The target is a DUF3168 domain-containing protein from Rheinheimera.

Target sequence: MSDAAPIEFTIRDYLLAQPEIQALVVDRITPVYPDEDAEFPYIIYQASKPKRQRDLDGEKSDIGDFVMTFKLVAENFVQLKLLVKEVTTALEDCTDANDHYAFINIDVEEVDQEGDPEQLWVSSDLVSEITFKYMS

Starting binder sequence: SPKEEVALKLLERLADVVEDMFDENGGDFENGNFNFDDDGNIVVEIIKEFVEFALKIIKKYVDPDSKELKEKFKDLLEKLLKRI

The two are predicted to dock like this:
Amino acid sequence: MSDAAPIEFTIRDYLLAQPEIQALVVDRITPVYPDEDAEFPYIIYQASKPKRQRDLDGEKSDIGDFVMTFKLVAENFVQLKLLVKEVTTALEDCTDANDHYAFINIDVEEVDQEGDPEQLWVSSDLVSEITFKYMS
Amino acid sequence: SPKEEVALKLLERLADVVEDMFDENGGDFENGNFNFDDDGNIVVEIIKEFVEFALKIIKKYVDPDSKELKEKFKDLLEKLLKRI
């Protein structure tokens, strides 16, 4: 039971299940680095370690928080803006749950980033603050 | 078809993104975040990028002979061109 996959894989799989995101990135959502020769667009992610909130008695509750950062990479600005819109919408609408976690709230902030000086690609970071409940 | 419905939805959202970029282009395009030559080239580049990505969506996810997608693409492009 405690051998469940890391919580960020639940978010990754949720995003890959969204038809509009799947149409844009297919399966190109990977941790830290893209696959070699990945086609645009793609998404990479990193997650902080989850921490439990403390209740009024100072005891750890069944509510946790973590930060998940997505870097969205595209070949041009219009493609990037569409990807940002679709991923932000999906994250903010997420009420997914499984046997281990139920997501309560995801707050997303876009941090714009500049393209490569050689104009080979453009990217934006999405910083997501995720609140969830441990199930069972 | 479910794939055609997703493609139609993405085309509409892509056009919405482009319209938002035109609305924000009242004097500057994203504070010089990209190396555009001048303001006129920025609008042309946005239209080129819309066309390129719209055609990629159409080609990848539906039969290229779909009349509904071709009509939607034409309608969206005409709508965008009226904005410039």

All structures, and all judgments of whether binding rises, falls or holds, are computed rather than measured.

## Mutant 1: R13D

In the starting design, the first parent, Arg13 of binder helix 1 forms a salt bridge with target Glu86. R13D is predicted to boost binding. Asp13 lies against target Lys85 and Glu86, binder Val17 also reaches Lys85, and binder Lys9 loses its salt bridge to target Glu20. An acid may suit the positive Lys85, although the like charge of Glu86 leaves the gain only partly explained. This mutant becomes the parent.

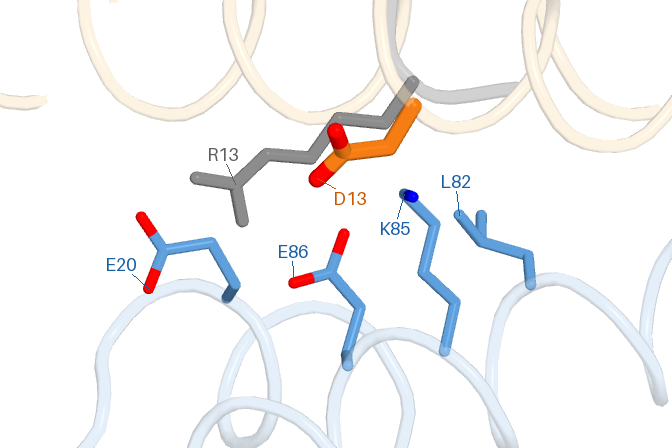
R13D near target Lys85 and Glu86, with the old side chain gray, the new one orange and target residues blue. Throughout, dashed lines are the polar contacts of just the one model drawn; some don't hold up in repeat predictions, and the text doesn't count them.

## Mutant 2: P2N+F53V

Binder Pro2 has no persistent target contact, while Phe53 in helix 2 rests on target Leu24, Gln79 and Leu82. If we introduce P2N+F53V, we see tighter predicted binding. Asn2 stays off the target, Val53 retains only Gln79, and binder Glu49 gains a hydrogen bond to the target Phe77 backbone. A smaller residue may let helix 2 settle better, but neither mutation is tested alone. Both are carried forward.

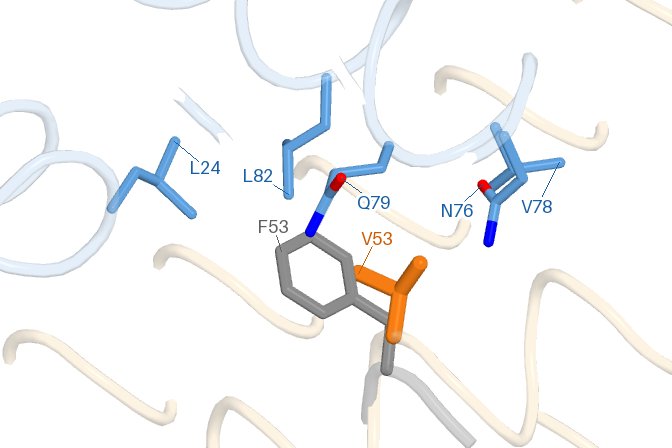
F53V with target Leu24, Gln79 and Leu82.

## Mutant 3: F34L+S66Q

Binder loop residues Phe34 and Ser66 make no lasting target contact. Checked in silico, F34L+S66Q looks essentially neutral. Leu34 and Gln66 also remain outside the interface, which probably explains the result. The parent is kept.

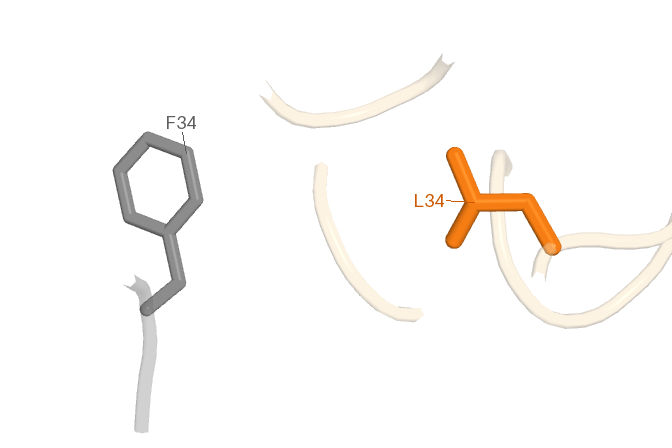
F34L, with the old binder overlaid on the new pose and no target residue close enough to draw.

## Mutant 4: N35I+K56Y

Binder Asn35 is clear of the target, and Lys56 forms a salt bridge with target Glu75. When N35I+K56Y is introduced, the modelled complex is about as tight as the parent's. Ile35 reaches target Leu120, while Tyr56 packs against target Leu24 and Pro41 and hydrogen-bonds to Arg28 and the Leu24 backbone. These gains may merely offset the lost salt bridge. Neither mutation is retained.

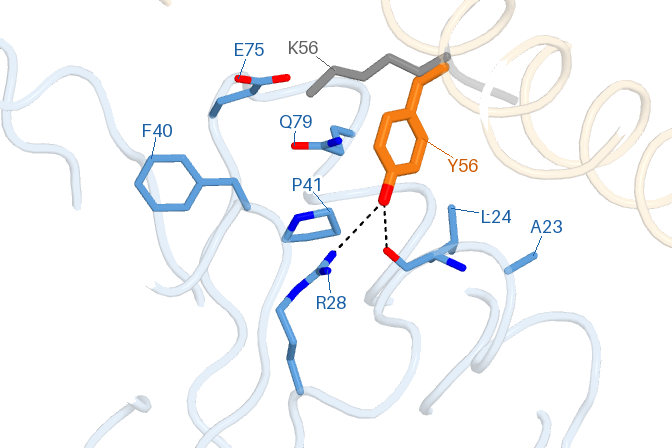
K56Y among target Leu24, Arg28, Pro41 and Glu75.

## Mutant 5: N33Y+N35G

Neither Asn33 nor Asn35 in the binder loop engages the target. For N33Y+N35G, the computed call is little change from the parent. Tyr33 and Gly35 find no partner either, so side-chain size here seems to matter little. The parent stands.

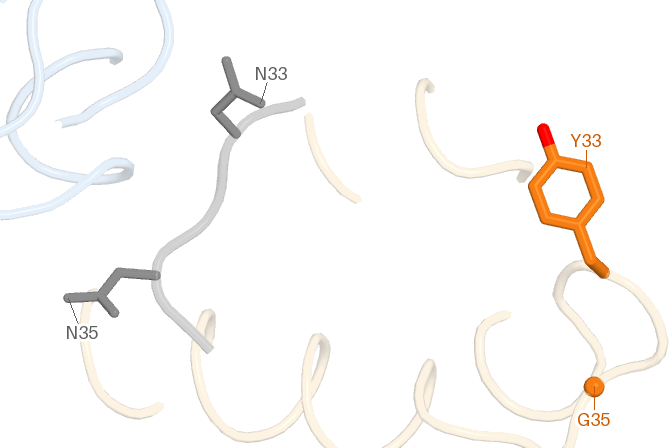
N33Y+N35G, with the old binder overlaid on the new pose and no target residue within drawing range.

## Mutant 6: L14E+F34L

Binder Leu14 sits against target Leu82, whereas Phe34 lies outside the interface. L14E+F34L is predicted to reduce binding sharply. No reliable pose emerges, so new contacts cannot be assigned. Since F34L is tolerated in mutant 3, the likely cause is Glu14, whose charge would be costly to bury against a leucine. The mutant is discarded.

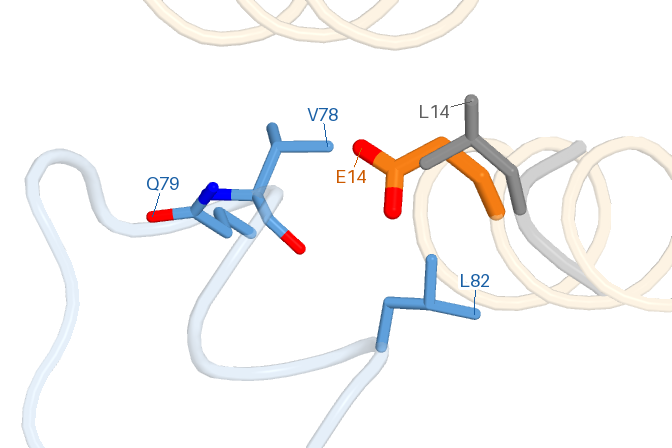
L14E overlaid on the parent's pose, with target Val78, Gln79 and Leu82.

## Mutant 7: I84L

Ile84, the binder's last residue, has no stable target contact. With I84L, we see steady predicted binding. Leu84 is likewise remote, as might be expected of a conservative swap at the terminus, although binder Met21 now touches target Phe77. The parent remains.

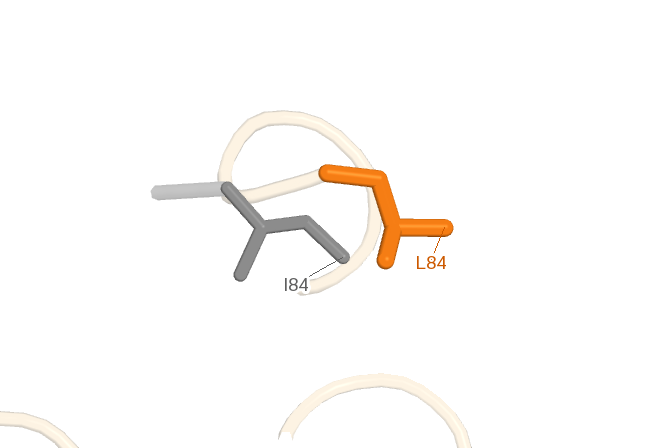
I84L, with the old binder overlaid on the new pose and no target residue near enough to show.

## Mutant 8: K9V+L10F

Binder Lys9 leans on target Glu20, and Leu10 fits against target Glu20, Leu24 and Glu86. In silico, K9V+L10F looks like a major downgrade. Val9 only grazes Glu20, Phe10 adds target Ala23 to the leucine's partners, and binder Val6 loses Glu20. The rigid ring may crowd helix 1, or the branched valine may destabilize it; this pair cannot distinguish the two. Both are dropped.

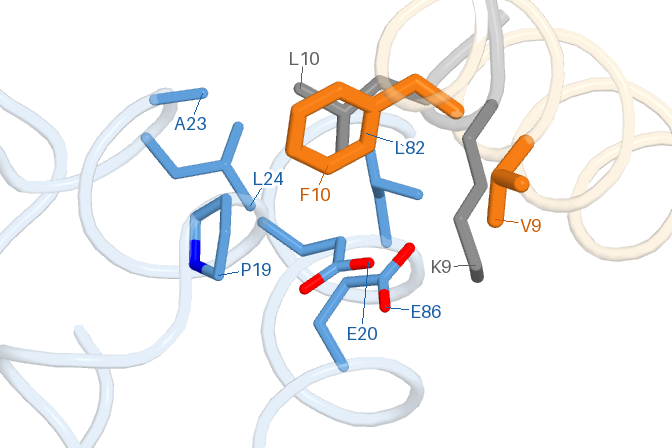
K9V+L10F beside target Glu20, Ala23, Leu24 and Glu86.

## Mutant 9: F50L

Binder Phe50 makes only marginal contact with target Val78. When F50L is introduced, the complex is predicted to be weaker. Leu50 is just as marginal, so the contacts do not explain the loss. The ring may instead support the binder's own core. Phe50 is kept.

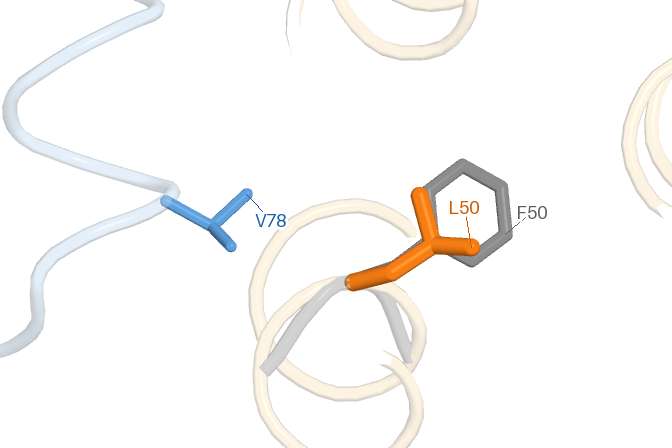
F50L near target Val78.

## Mutant 10: V17M+F34V

Binder Val17 packs against target Lys81 and Lys85, and Phe34 has no target partner. The computed verdict on V17M+F34V is roughly unchanged binding. Met17 adds target Leu82, and Val34 brushes target Gln113. Binder Ile46 gains target Phe77, but binder Val18 loses target Val78, suggesting that packing is redistributed rather than improved. The parent is retained.

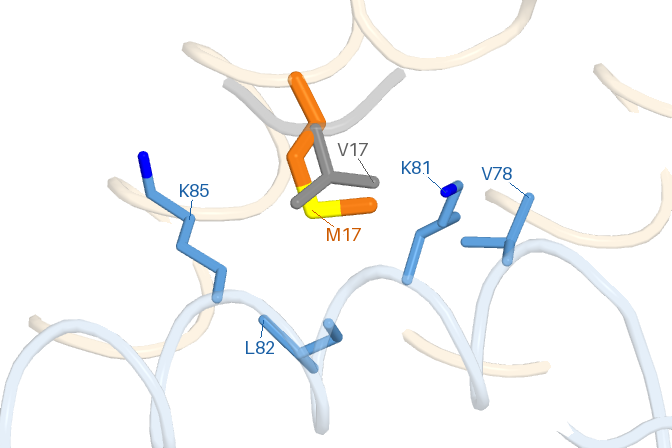
V17M with target Lys81, Leu82 and Lys85.

## Mutant 11: K9A+F34L

Binder Lys9 contacts target Glu20, while Phe34 stays clear. K9A+F34L is predicted to leave binding much as it was. Ala9 scarcely reaches Glu20, and Leu34 remains free of the target. The lysine thus seems dispensable, which shifts suspicion in mutant 8 toward Phe10, though valine may behave differently from alanine. Neither mutation is adopted.

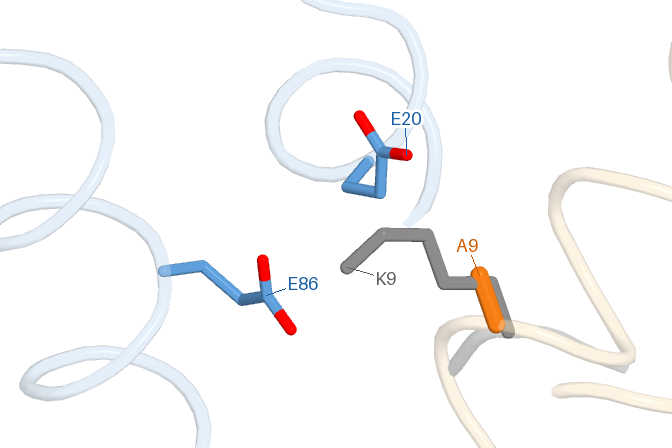
K9A near target Glu20 and Glu86.

## Mutant 12: F34I+I57K

Binder Phe34 is away from the interface, and Ile57 just reaches target Leu82. If we introduce F34I+I57K, we see much looser predicted binding. Ile34 makes no lasting contact. Lys57 forms a salt bridge with target Glu39 and a hydrogen bond to the Phe40 backbone, but approaches the positive Arg28. Binder Val17, Val18 and Glu49 all lose contacts. Because position 34 tolerates leucine and valine, Lys57 is probably responsible, through repulsion or lost hydrophobic packing. The mutant is rejected.

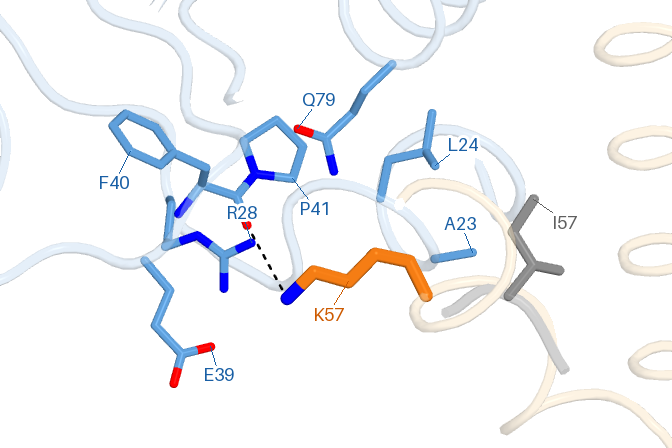
I57K with target Arg28, Glu39 and Phe40.

## Mutant 13: D16E

Binder Asp16 has no regular partner on the target. Checked computationally, D16E makes little difference. The longer Glu16 reaches target Lys85 to form a salt bridge, but ion pairs at an interface's edge often gain little because water competes for both charges. The parent stays.

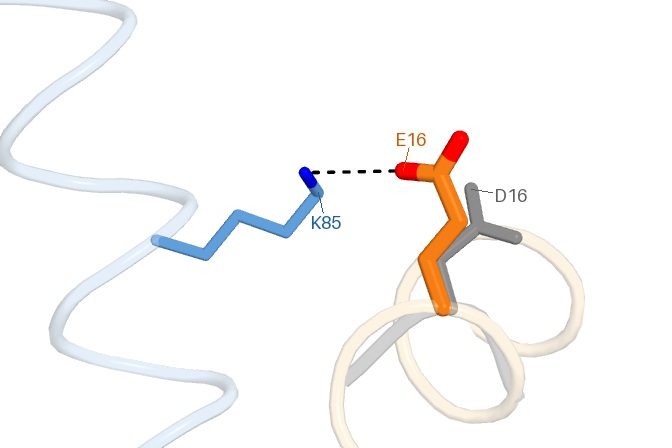
D16E with target Lys85.

## Mutant 14: N35M+E49Y

Binder Asn35 is off the target. Glu49 packs against target Asn76 and Val78 and hydrogen-bonds to the backbone of Phe77 and Val78. With N35M+E49Y, the modelled complex is no tighter or looser to speak of. Met35 finds no partner, and Tyr49 keeps the packing without the hydrogen bonds. Its broad ring may compensate for them. Neither mutation is carried forward.

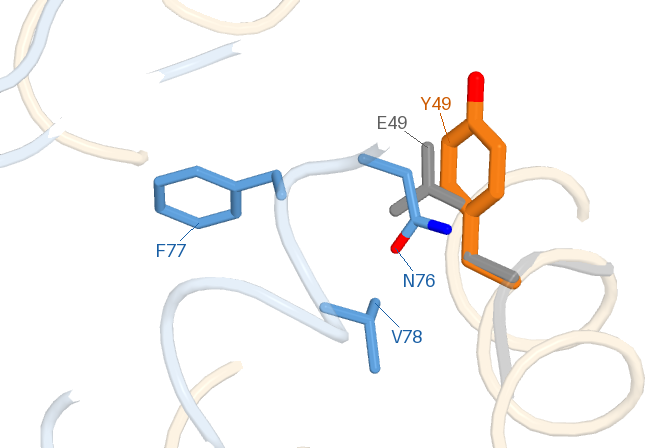
E49Y beside target Asn76, Phe77 and Val78.

## Mutant 15: L14A+I57L

Binder Leu14 rests on target Leu82, which Ile57 touches only lightly. For L14A+I57L, the computed call is improved binding. Ala14 still meets Leu82, while Leu57 has no persistent target contact. Binder Leu10 gains Leu82, Met21 gains target Phe77, and Glu52 hydrogen-bonds to target Asn76. Less bulk around Leu82 may allow closer seating, though the two mutations are not separated. This mutant becomes the parent.

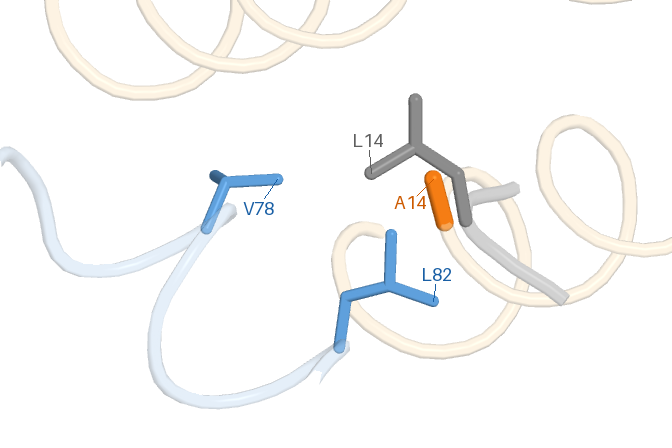
L14A with target Val78 and Leu82.

## Mutant 16: D13Y+E49I

Binder Asp13 lies against target Lys85 near Glu86, and Glu49 grips the target's Asn76 to Val78 segment through packing and backbone hydrogen bonds. D13Y+E49I is predicted to reduce binding severely. Tyr13 contacts target Leu82 and Lys85, and Ile49 keeps only the packing. The pose shifts, with binder Val18 and Met21 losing Val78 and Glu52 losing Asn76. Mutant 14 tolerates losing the Glu49 hydrogen bonds, so the bulk of Tyr13 or the shape of Ile49 may matter more. Both are discarded.

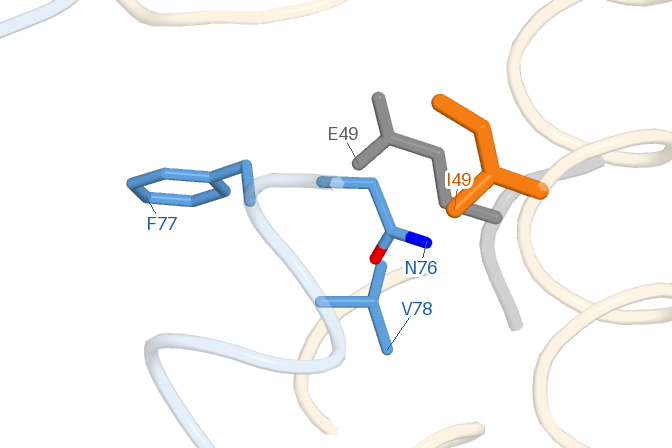
E49I beside target Asn76, Phe77 and Val78.

## Mutant 17: F50Y

Binder Phe50 sits at the fringe of target Val78. With F50Y, we see essentially steady predicted binding. Tyr50 keeps the same faint contact. Together with F50L, this suggests that the aromatic ring matters, perhaps within the binder's fold. The parent is kept.

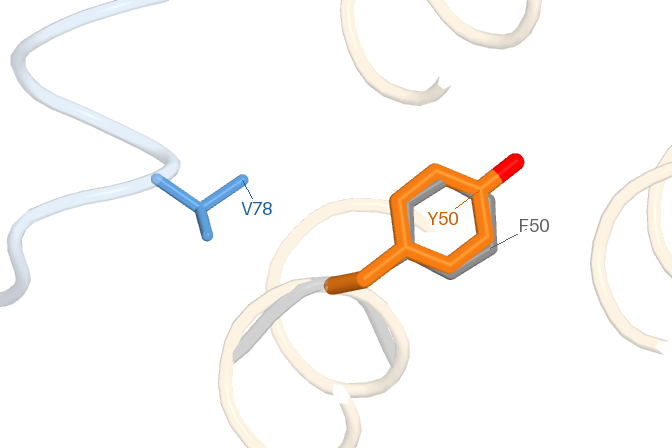
F50Y near target Val78.

## Final design and target preferences

The best design is mutant 15, which carries P2N+R13D+L14A+F53V+I57L and is predicted to bind far better than the start, with a confidently modelled interface.

Final binder sequence: SNKEEVALKLLEDAADVVEDMFDENGGDFENGNFNFDDDGNIVVEIIKEFVEVALKLIKKYVDPDSKELKEKFKDLLEKLLKRI

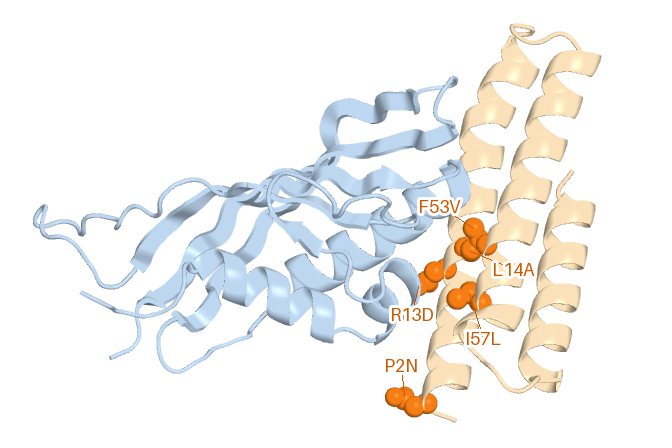
The final complex, with the target pale blue, the binder pale orange and side chains that differ from the start as orange spheres.

The predictions favor a nonpolar face over target Phe77, Val78 and Leu82 and the stems of Lys81 and Lys85, supplied by binder Leu10, Ala14, Val17, Val18, Met21 and Val53. Small side chains at 14 and 53 and leucine at 57 appear suitable, although each arrives with another mutation. Binder Val6 and Tyr61 extend the packing to target Pro19, Glu20 and Ala23.

Around this face, the models prefer aspartate to arginine at binder position 13 and an aromatic residue at 50. Binder Glu49, Glu52 and Lys56 provide polar contacts to the target's Glu75 to Val78 stretch, though tyrosine is tolerated at 49 and 56. Extra contacts from binder positions 16 and 35 bring no clear predicted benefit. The predictions argue against charge at 14 or 57, leucine at 50, and the combinations K9V+L10F and D13Y+E49I.